How does a binder hold on to a surface that mixes charged, polar and greasy groups? Burying hydrocarbon tends to help, but taking water away from a charge costs energy unless a partner compensates. That is the problem at this site on a DUF302 domain-containing protein from Pseudomonadota, which we approach with an 81-residue minibinder. Every structure here is generated by a model, and every effect on binding is predicted from those structures rather than measured.

The target: MKMVRVLFAGAVAILWAGAASADVVSAKAKGSYGEVKDSVVLAIQAKGFKIDYTAHIGNMLERTGKDVGSTKRVFGNAEALQFCSAVVSRKMMEDKASNIAYCPYVIALYTLPDDPKTVYVVYRRGLPDVDALLAGIVKEALQ

The starting binder: EEEDEEFSEEFERYVESVVEEEAEEFRAKLEKRAEGGAEMEVPIEEIMAYYTKLLRRRLRKEYLRRLEDDDEDDEDDEEEQ

Two binder helices and the loop between them face the target. Each variant makes its substitutions in the working design, the best binder so far, and is compared with it.

Q: Could you say whether Glu41Lys with Val42Thr is a favourable change for binding the target?

A: No, it is predicted to be unfavourable. In the binder's loop, Glu41 hydrogen-bonds to the target's backbone at Gly48 and Lys50, while Val42 rests against the target's Gln45 and Lys50. The variant has no reliable pose. Placing a positive charge beside Lys50 and making a packing residue more polar could both contribute.

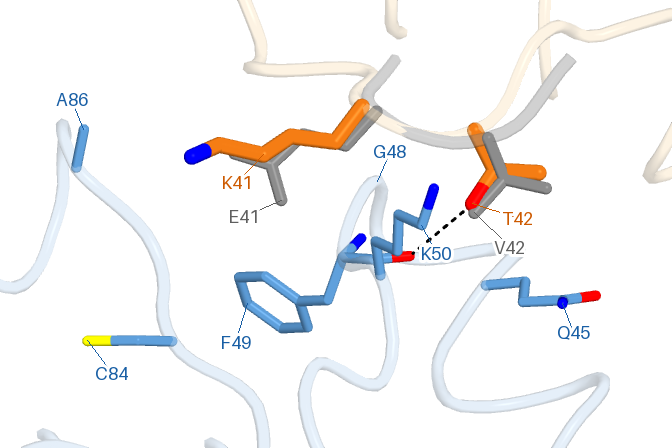
Glu41Lys and Val42Thr near the target's Gln45, Gly48 and Lys50, with old side chains gray, new ones orange and target residues blue. Throughout, dashed lines are the polar contacts of just the one model drawn; the discussion ignores those that don't recur across predictions.

Q: Were the binder to carry Phe26Lys, Ile47Arg and Leu54Val, how would it fare?

A: Likely worse than the working design. Phe26, on the first helix, lies against the target's Leu42. On the second helix, Ile47 meets the target's Gln45, and Leu54 its Asp38 and Ser39. The model cannot place the variant with confidence, plausibly because two greasy contacts become charged and a third is shortened.

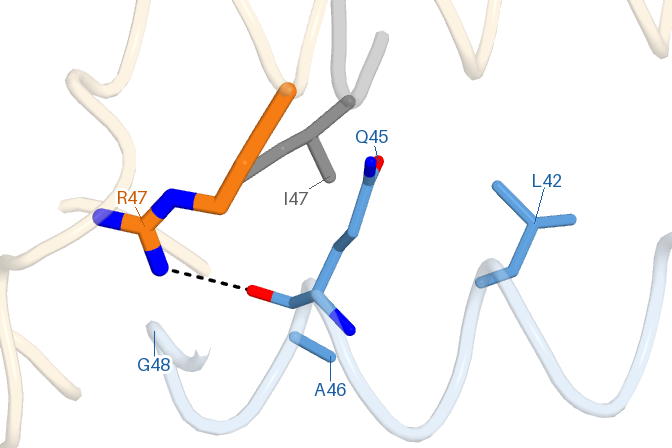
Ile47Arg beside the target's Leu42, Gln45 and Ala46.

Q: Do Arg57Gln and Lys61Arg weaken the interaction?

A: No, the predicted interaction is essentially unaffected. On the second helix, Arg57 forms salt bridges with the target's Glu35 and Asp38, whereas glutamine makes no lasting contact. Arg61 keeps the lysine's bridge to Glu35 and also packs against it. Either the Arg57 bridges are worth little or Arg61 compensates. With no gain, we keep the starting binder.

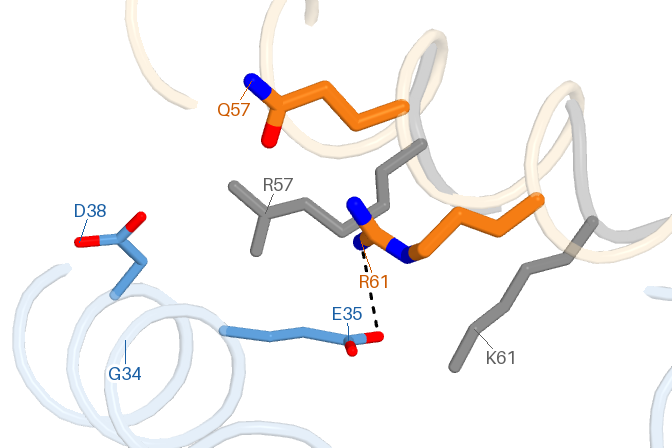
Arg57Gln and Lys61Arg with the target's Glu35 and Asp38.

Q: Is Ile47Glu with Tyr51Met a favourable change?

A: No, it is predicted to be strongly unfavourable. These second-helix residues cover the target's Gln45 and Leu42, respectively, and the variant finds no dependable pose. Glutamate may be costly to bury where isoleucine fits, and methionine lacks tyrosine's broad, rigid face.

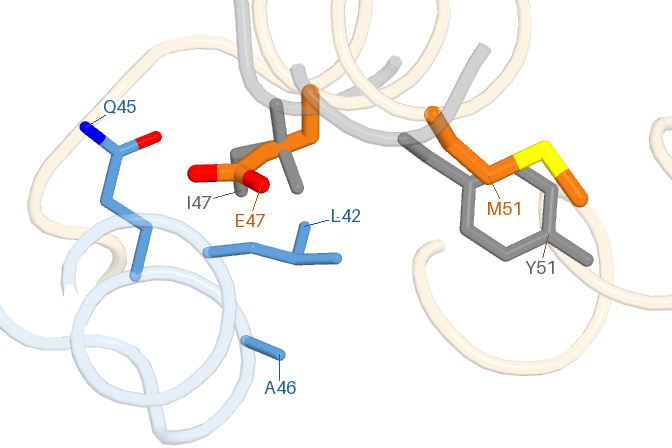
Ile47Glu and Tyr51Met laid onto the earlier design's pose, near the target's Leu42 and Gln45.

Q: How would a binder with Glu41Tyr and Arg57Lys compare?

A: It is predicted to bind less well, and its placement is uncertain. Lysine keeps the positive charge facing the target's Glu35 and Asp38, but tyrosine removes the negative charge beside the target's Lys50. Both replacements of Glu41 so far give up that charge, which suggests it helps, though neither comes alone.

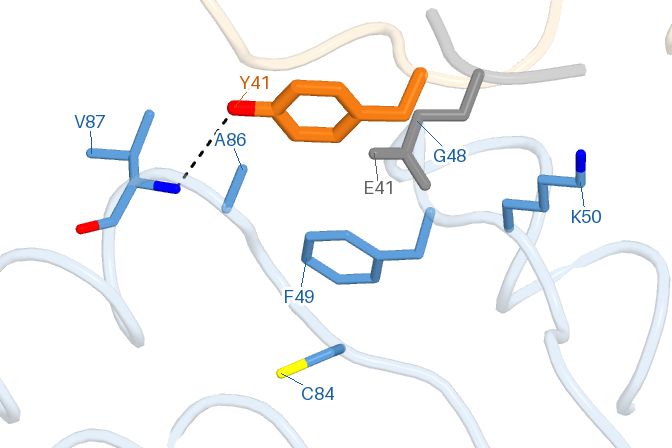
Glu41Tyr among the target's Gly48, Lys50 and Ala86.

Q: Do Arg33His and Ile47Trp weaken the interaction?

A: Yes, the predicted weakening is large. Arg33 reaches from the first helix to the target's Lys47, packing against it and hydrogen-bonding to its backbone. Histidine may be too short for that, and tryptophan too bulky for the isoleucine's place against the target's Gln45. Without a trustworthy pose, both remain guesses.

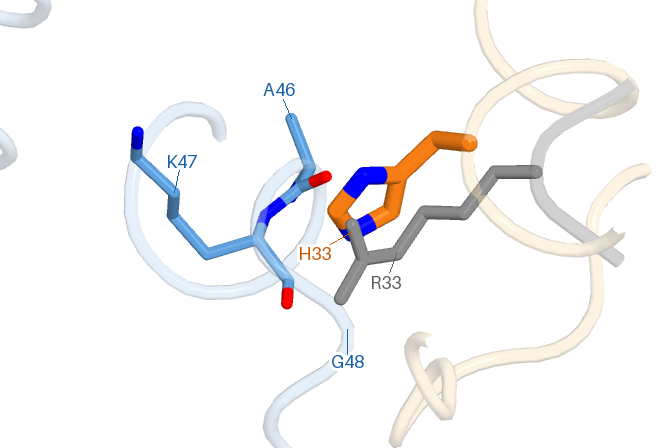
Arg33His laid onto the earlier design's pose, beside the target's Ala46, Lys47 and Gly48.

Q: Would you call Glu39Ala, Leu54Asn and Arg57Phe favourable together?

A: No, the prediction is unfavourable, with no settled pose. The loop's Glu39 only grazes the target's Gly48, so it has little contact to lose. More plausibly, polar asparagine replaces leucine's packing poorly, or phenylalanine is ill suited to the target's acidic Glu35 and Asp38.

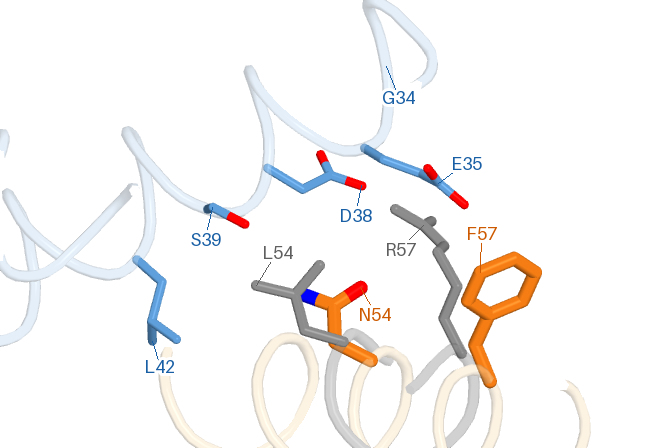
Leu54Asn and Arg57Phe laid onto the earlier design's pose, near the target's Glu35, Asp38 and Ser39.

Q: Were the binder to carry Lys53Arg and Leu54Glu, how would it fare?

A: Likely far worse. Lys53, on the second helix, pairs with the target's Asp38, and arginine could in principle do the same. Glutamate at 54, however, puts a negative charge where leucine touches that same aspartate. Repulsion is a reasonable inference, although the model offers no firm pose to inspect.

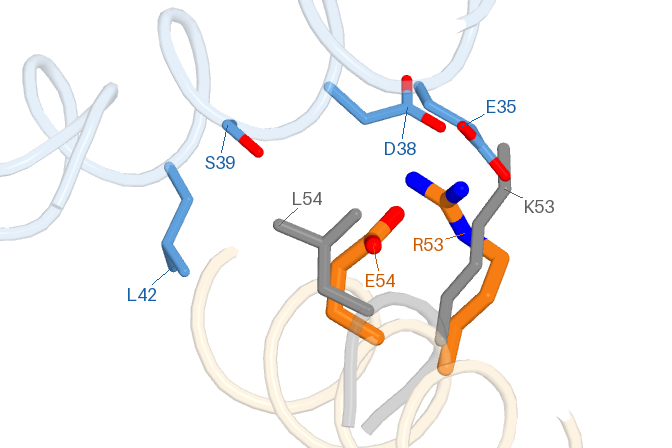
Lys53Arg and Leu54Glu laid onto the earlier design's pose, near the target's Glu35, Asp38 and Ser39.

Q: Do Glu2Val and Ala38Val weaken the interaction?

A: No, the interaction is predicted to tighten greatly. Binder position 2, near the chain's start, makes no stable contact before or after. In the loop, Val38 brushes the target's Lys47 and Gly48, where alanine has no steady contact.

Elsewhere, the binder's Lys29 and Arg33 gain salt bridges to the target's Glu140. Arg33 moves its hydrogen bond from the backbone of the target's Lys47 to that of Ala46, and the binder's Glu41 loses its bond to the target's Lys50 backbone. The valines' own contacts do not explain so large a gain, so their effect may be indirect. Both enter the working design.

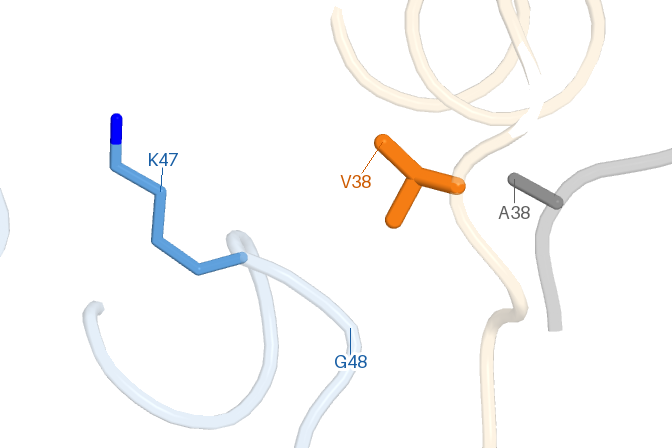
Ala38Val next to the target's Lys47 and Gly48.

Q: Is Tyr50Met with Arg58Phe a favourable change?

A: No, it is predicted to be very unfavourable. Tyr50, on the second helix, hydrogen-bonds to the target's Asp38 and packs against Asp38, Val41 and Leu42. Methionine keeps the packing on Asp38 and Leu42 but loses Val41 and the hydrogen bonding. The bridge from the binder's Lys29 to the target's Glu140 also disappears. Poorer coverage of the greasy patch may matter, but we cannot clear Phe58, even though neither residue at 58 holds a target contact.

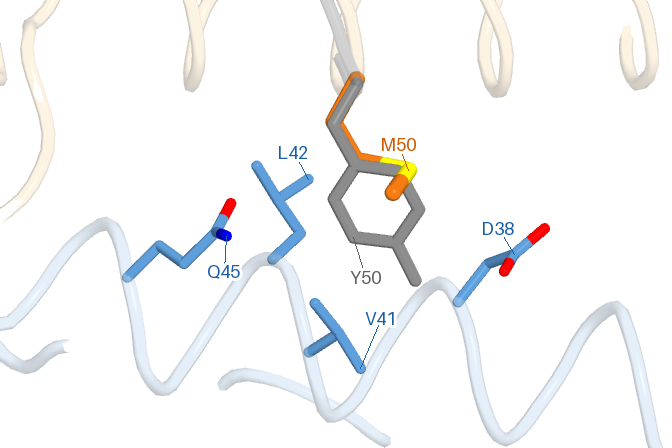
Tyr50Met with the target's Asp38, Val41 and Leu42, the old binder laid onto the new pose.

Q: How would the binder fare with Met40Glu and Glu41Asp?

A: Likely worse than the working design. In the loop, Met40 rests on the target's Gly48. Glu40 adds packing against the target's Phe49, Ser85 and Val87, and hydrogen-bonds to Ser85 and the Ala86 backbone. But the pose shifts: Asp41 still meets the target's Lys50 while losing the backbone bond to Gly48, and the bridges to the target's Glu140 go. The new contacts apparently do not repay those losses.

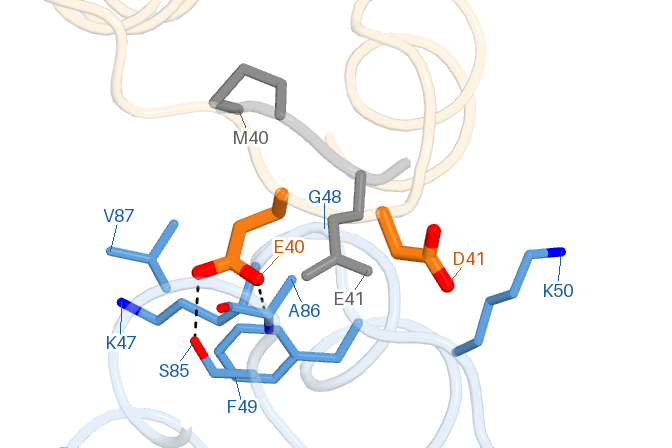
Met40Glu and Glu41Asp near the target's Gly48, Lys50, Ser85 and Val87, the old binder laid onto the new pose.

Q: Do Lys29Ser, Tyr51Ile and Arg57Ala weaken the interaction?

A: Yes, severely in the prediction, and no convincing pose emerges. The variant removes the charges that pair with the target's Glu140 and Asp38, along with the ring on its Leu42. Since losing Arg57 is tolerated alongside Lys61Arg, suspicion leans toward the other two substitutions. Both variants lacking Tyr51 do much worse.

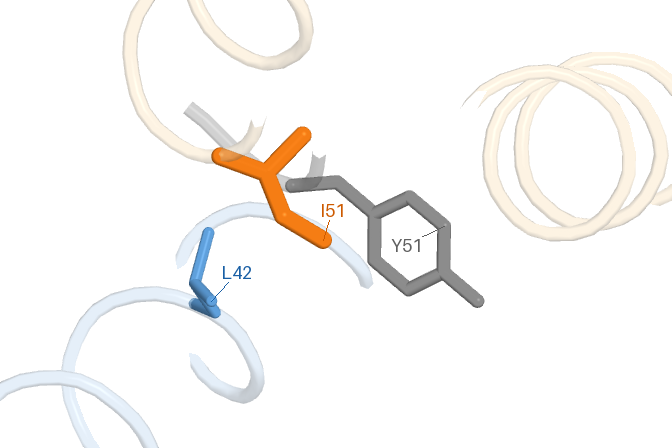
Tyr51Ile beside the target's Leu42.

Q: Could you say whether Tyr14Trp, Glu39Leu and Met40Phe are favourable?

A: Yes, together they are predicted to be favourable. Position 14, on the first helix, has no steady target contact either way. In the loop, Leu39 packs against the target's Val87, which glutamate only skims, and Phe40 covers the target's Ala46 as well as Gly48. The binder's Glu41 also gains packing on the target's Ala86. Better burial of nonpolar surface is the likely reason, though no substitution is tested alone. All three join the working design.

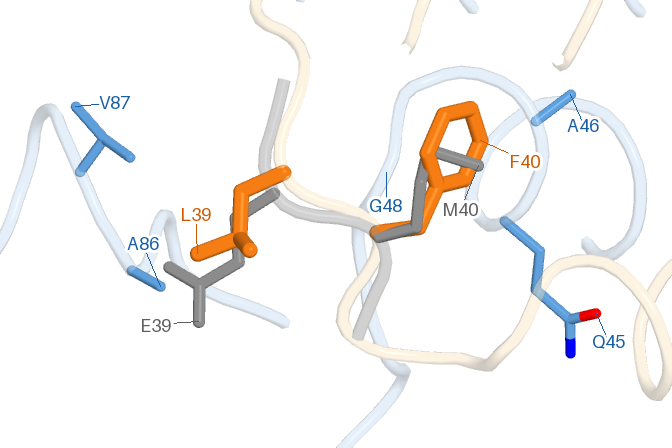
Glu39Leu and Met40Phe with the target's Ala46, Gly48 and Val87.

Q: Were the binder to carry Phe26Leu, Phe40His and Arg57Ser, how would it fare?

A: Likely worse. Leu26 hardly reaches the target's Leu42, and His40 only brushes its Gln45, Ala46 and Gly48, so the packing of both phenylalanines fades. Ser57 gives up the bridge to the target's Asp38, and the binder's Leu39 slips off Val87. The smaller or more polar side chains seem to leave the interface looser.

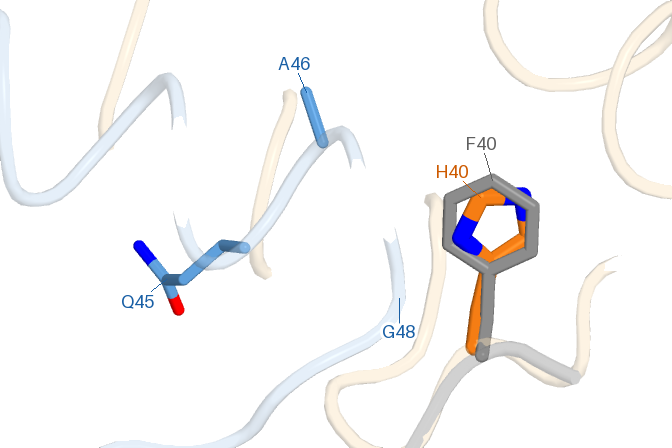
Phe40His beside the target's Gln45, Ala46 and Gly48.

Q: Do Leu30Tyr, Leu39Val and Leu54Ala weaken the interaction?

A: Yes, they are predicted to weaken it greatly. On the first helix, Tyr30 keeps leucine's packing on the target's Ala46 and adds a hydrogen bond to its backbone. Ala54 still touches the target's Asp38, but Val39 loses the target's Val87. Elsewhere, new hydrogen bonds form to the target's Ala86 and Ser32, while the binder's Val42 leaves Gln45 and its Lys29 leaves Glu140. Added hydrogen bonds apparently cannot make up for a poorer fit.

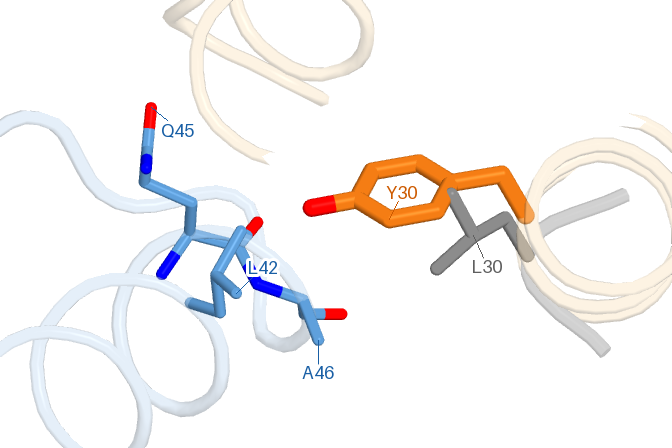
Leu30Tyr near the target's Leu42, Gln45 and Ala46.

Q: Is Arg33Lys with Tyr50Leu a favourable change?

A: It is predicted to be neutral. Lys33 keeps the hydrogen bond to the target's Ala46 backbone and sheds arginine's close approach to the like-charged Lys47, but the bridges to the target's Glu140 vanish. Leu50 loses the hydrogen bond to the target's Asp38 yet packs on Asp38, Val41 and Leu42. The binder's Lys53 gains a bridge to Asp38, and its Leu54 reaches Leu42. Unlike methionine, leucine retains Val41, hinting that coverage matters more than tyrosine's hydroxyl. The working design stays unchanged.

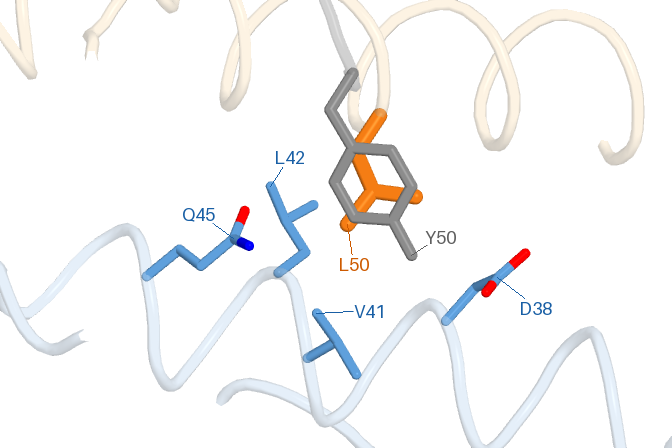
Tyr50Leu with the target's Asp38, Val41 and Leu42.

The best design overall carries Glu2Val, Tyr14Trp, Ala38Val, Glu39Leu and Met40Phe. It is predicted to bind far better than the starting binder, with a confidently modelled interface.

Its sequence: EVEDEEFSEEFERWVESVVEEEAEEFRAKLEKRAEGGVLFEVPIEEIMAYYTKLLRRRLRKEYLRRLEDDDEDDEDDEEEQ

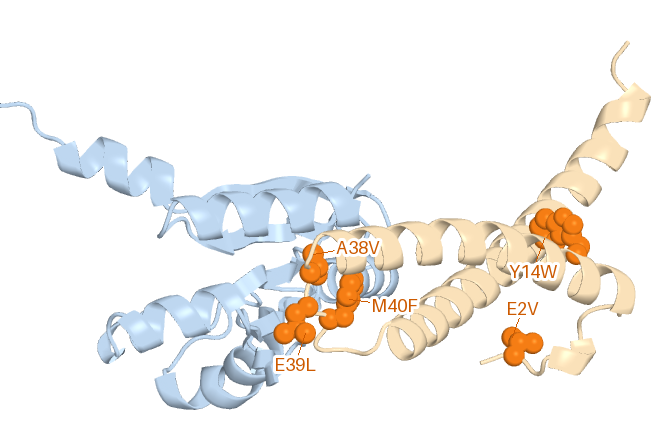
The whole final complex, with the target pale blue, the binder pale orange and side chains that differ from the start as orange spheres.

What, then, does this target want? The predictions favour well-fitted nonpolar packing, though every inference rests on combined substitutions. On the binder's helices, that means aromatic rings at 26 and 51 against the target's Leu42, leucines at 30 and 54, isoleucine at 47, and tyrosine or perhaps leucine at 50 over the target's Val41 and Leu42. In the binder's loop, they favour Val38, Leu39 on the target's Val87, Phe40 on its Ala46 and Gly48, and Glu41 and Val42 beside its Lys50, with the backbone bond to Gly48 intact.

Positive side chains at binder positions 29, 33, 57 and 61 complement the target's Glu140, Asp38 and Glu35, although individual bridges appear negotiable. The predictions argue against putting charges in packing positions, especially an acid beside the target's Asp38, against shrinking the greasy side chains or crowding position 47, and against trading a good fit for extra hydrogen bonds.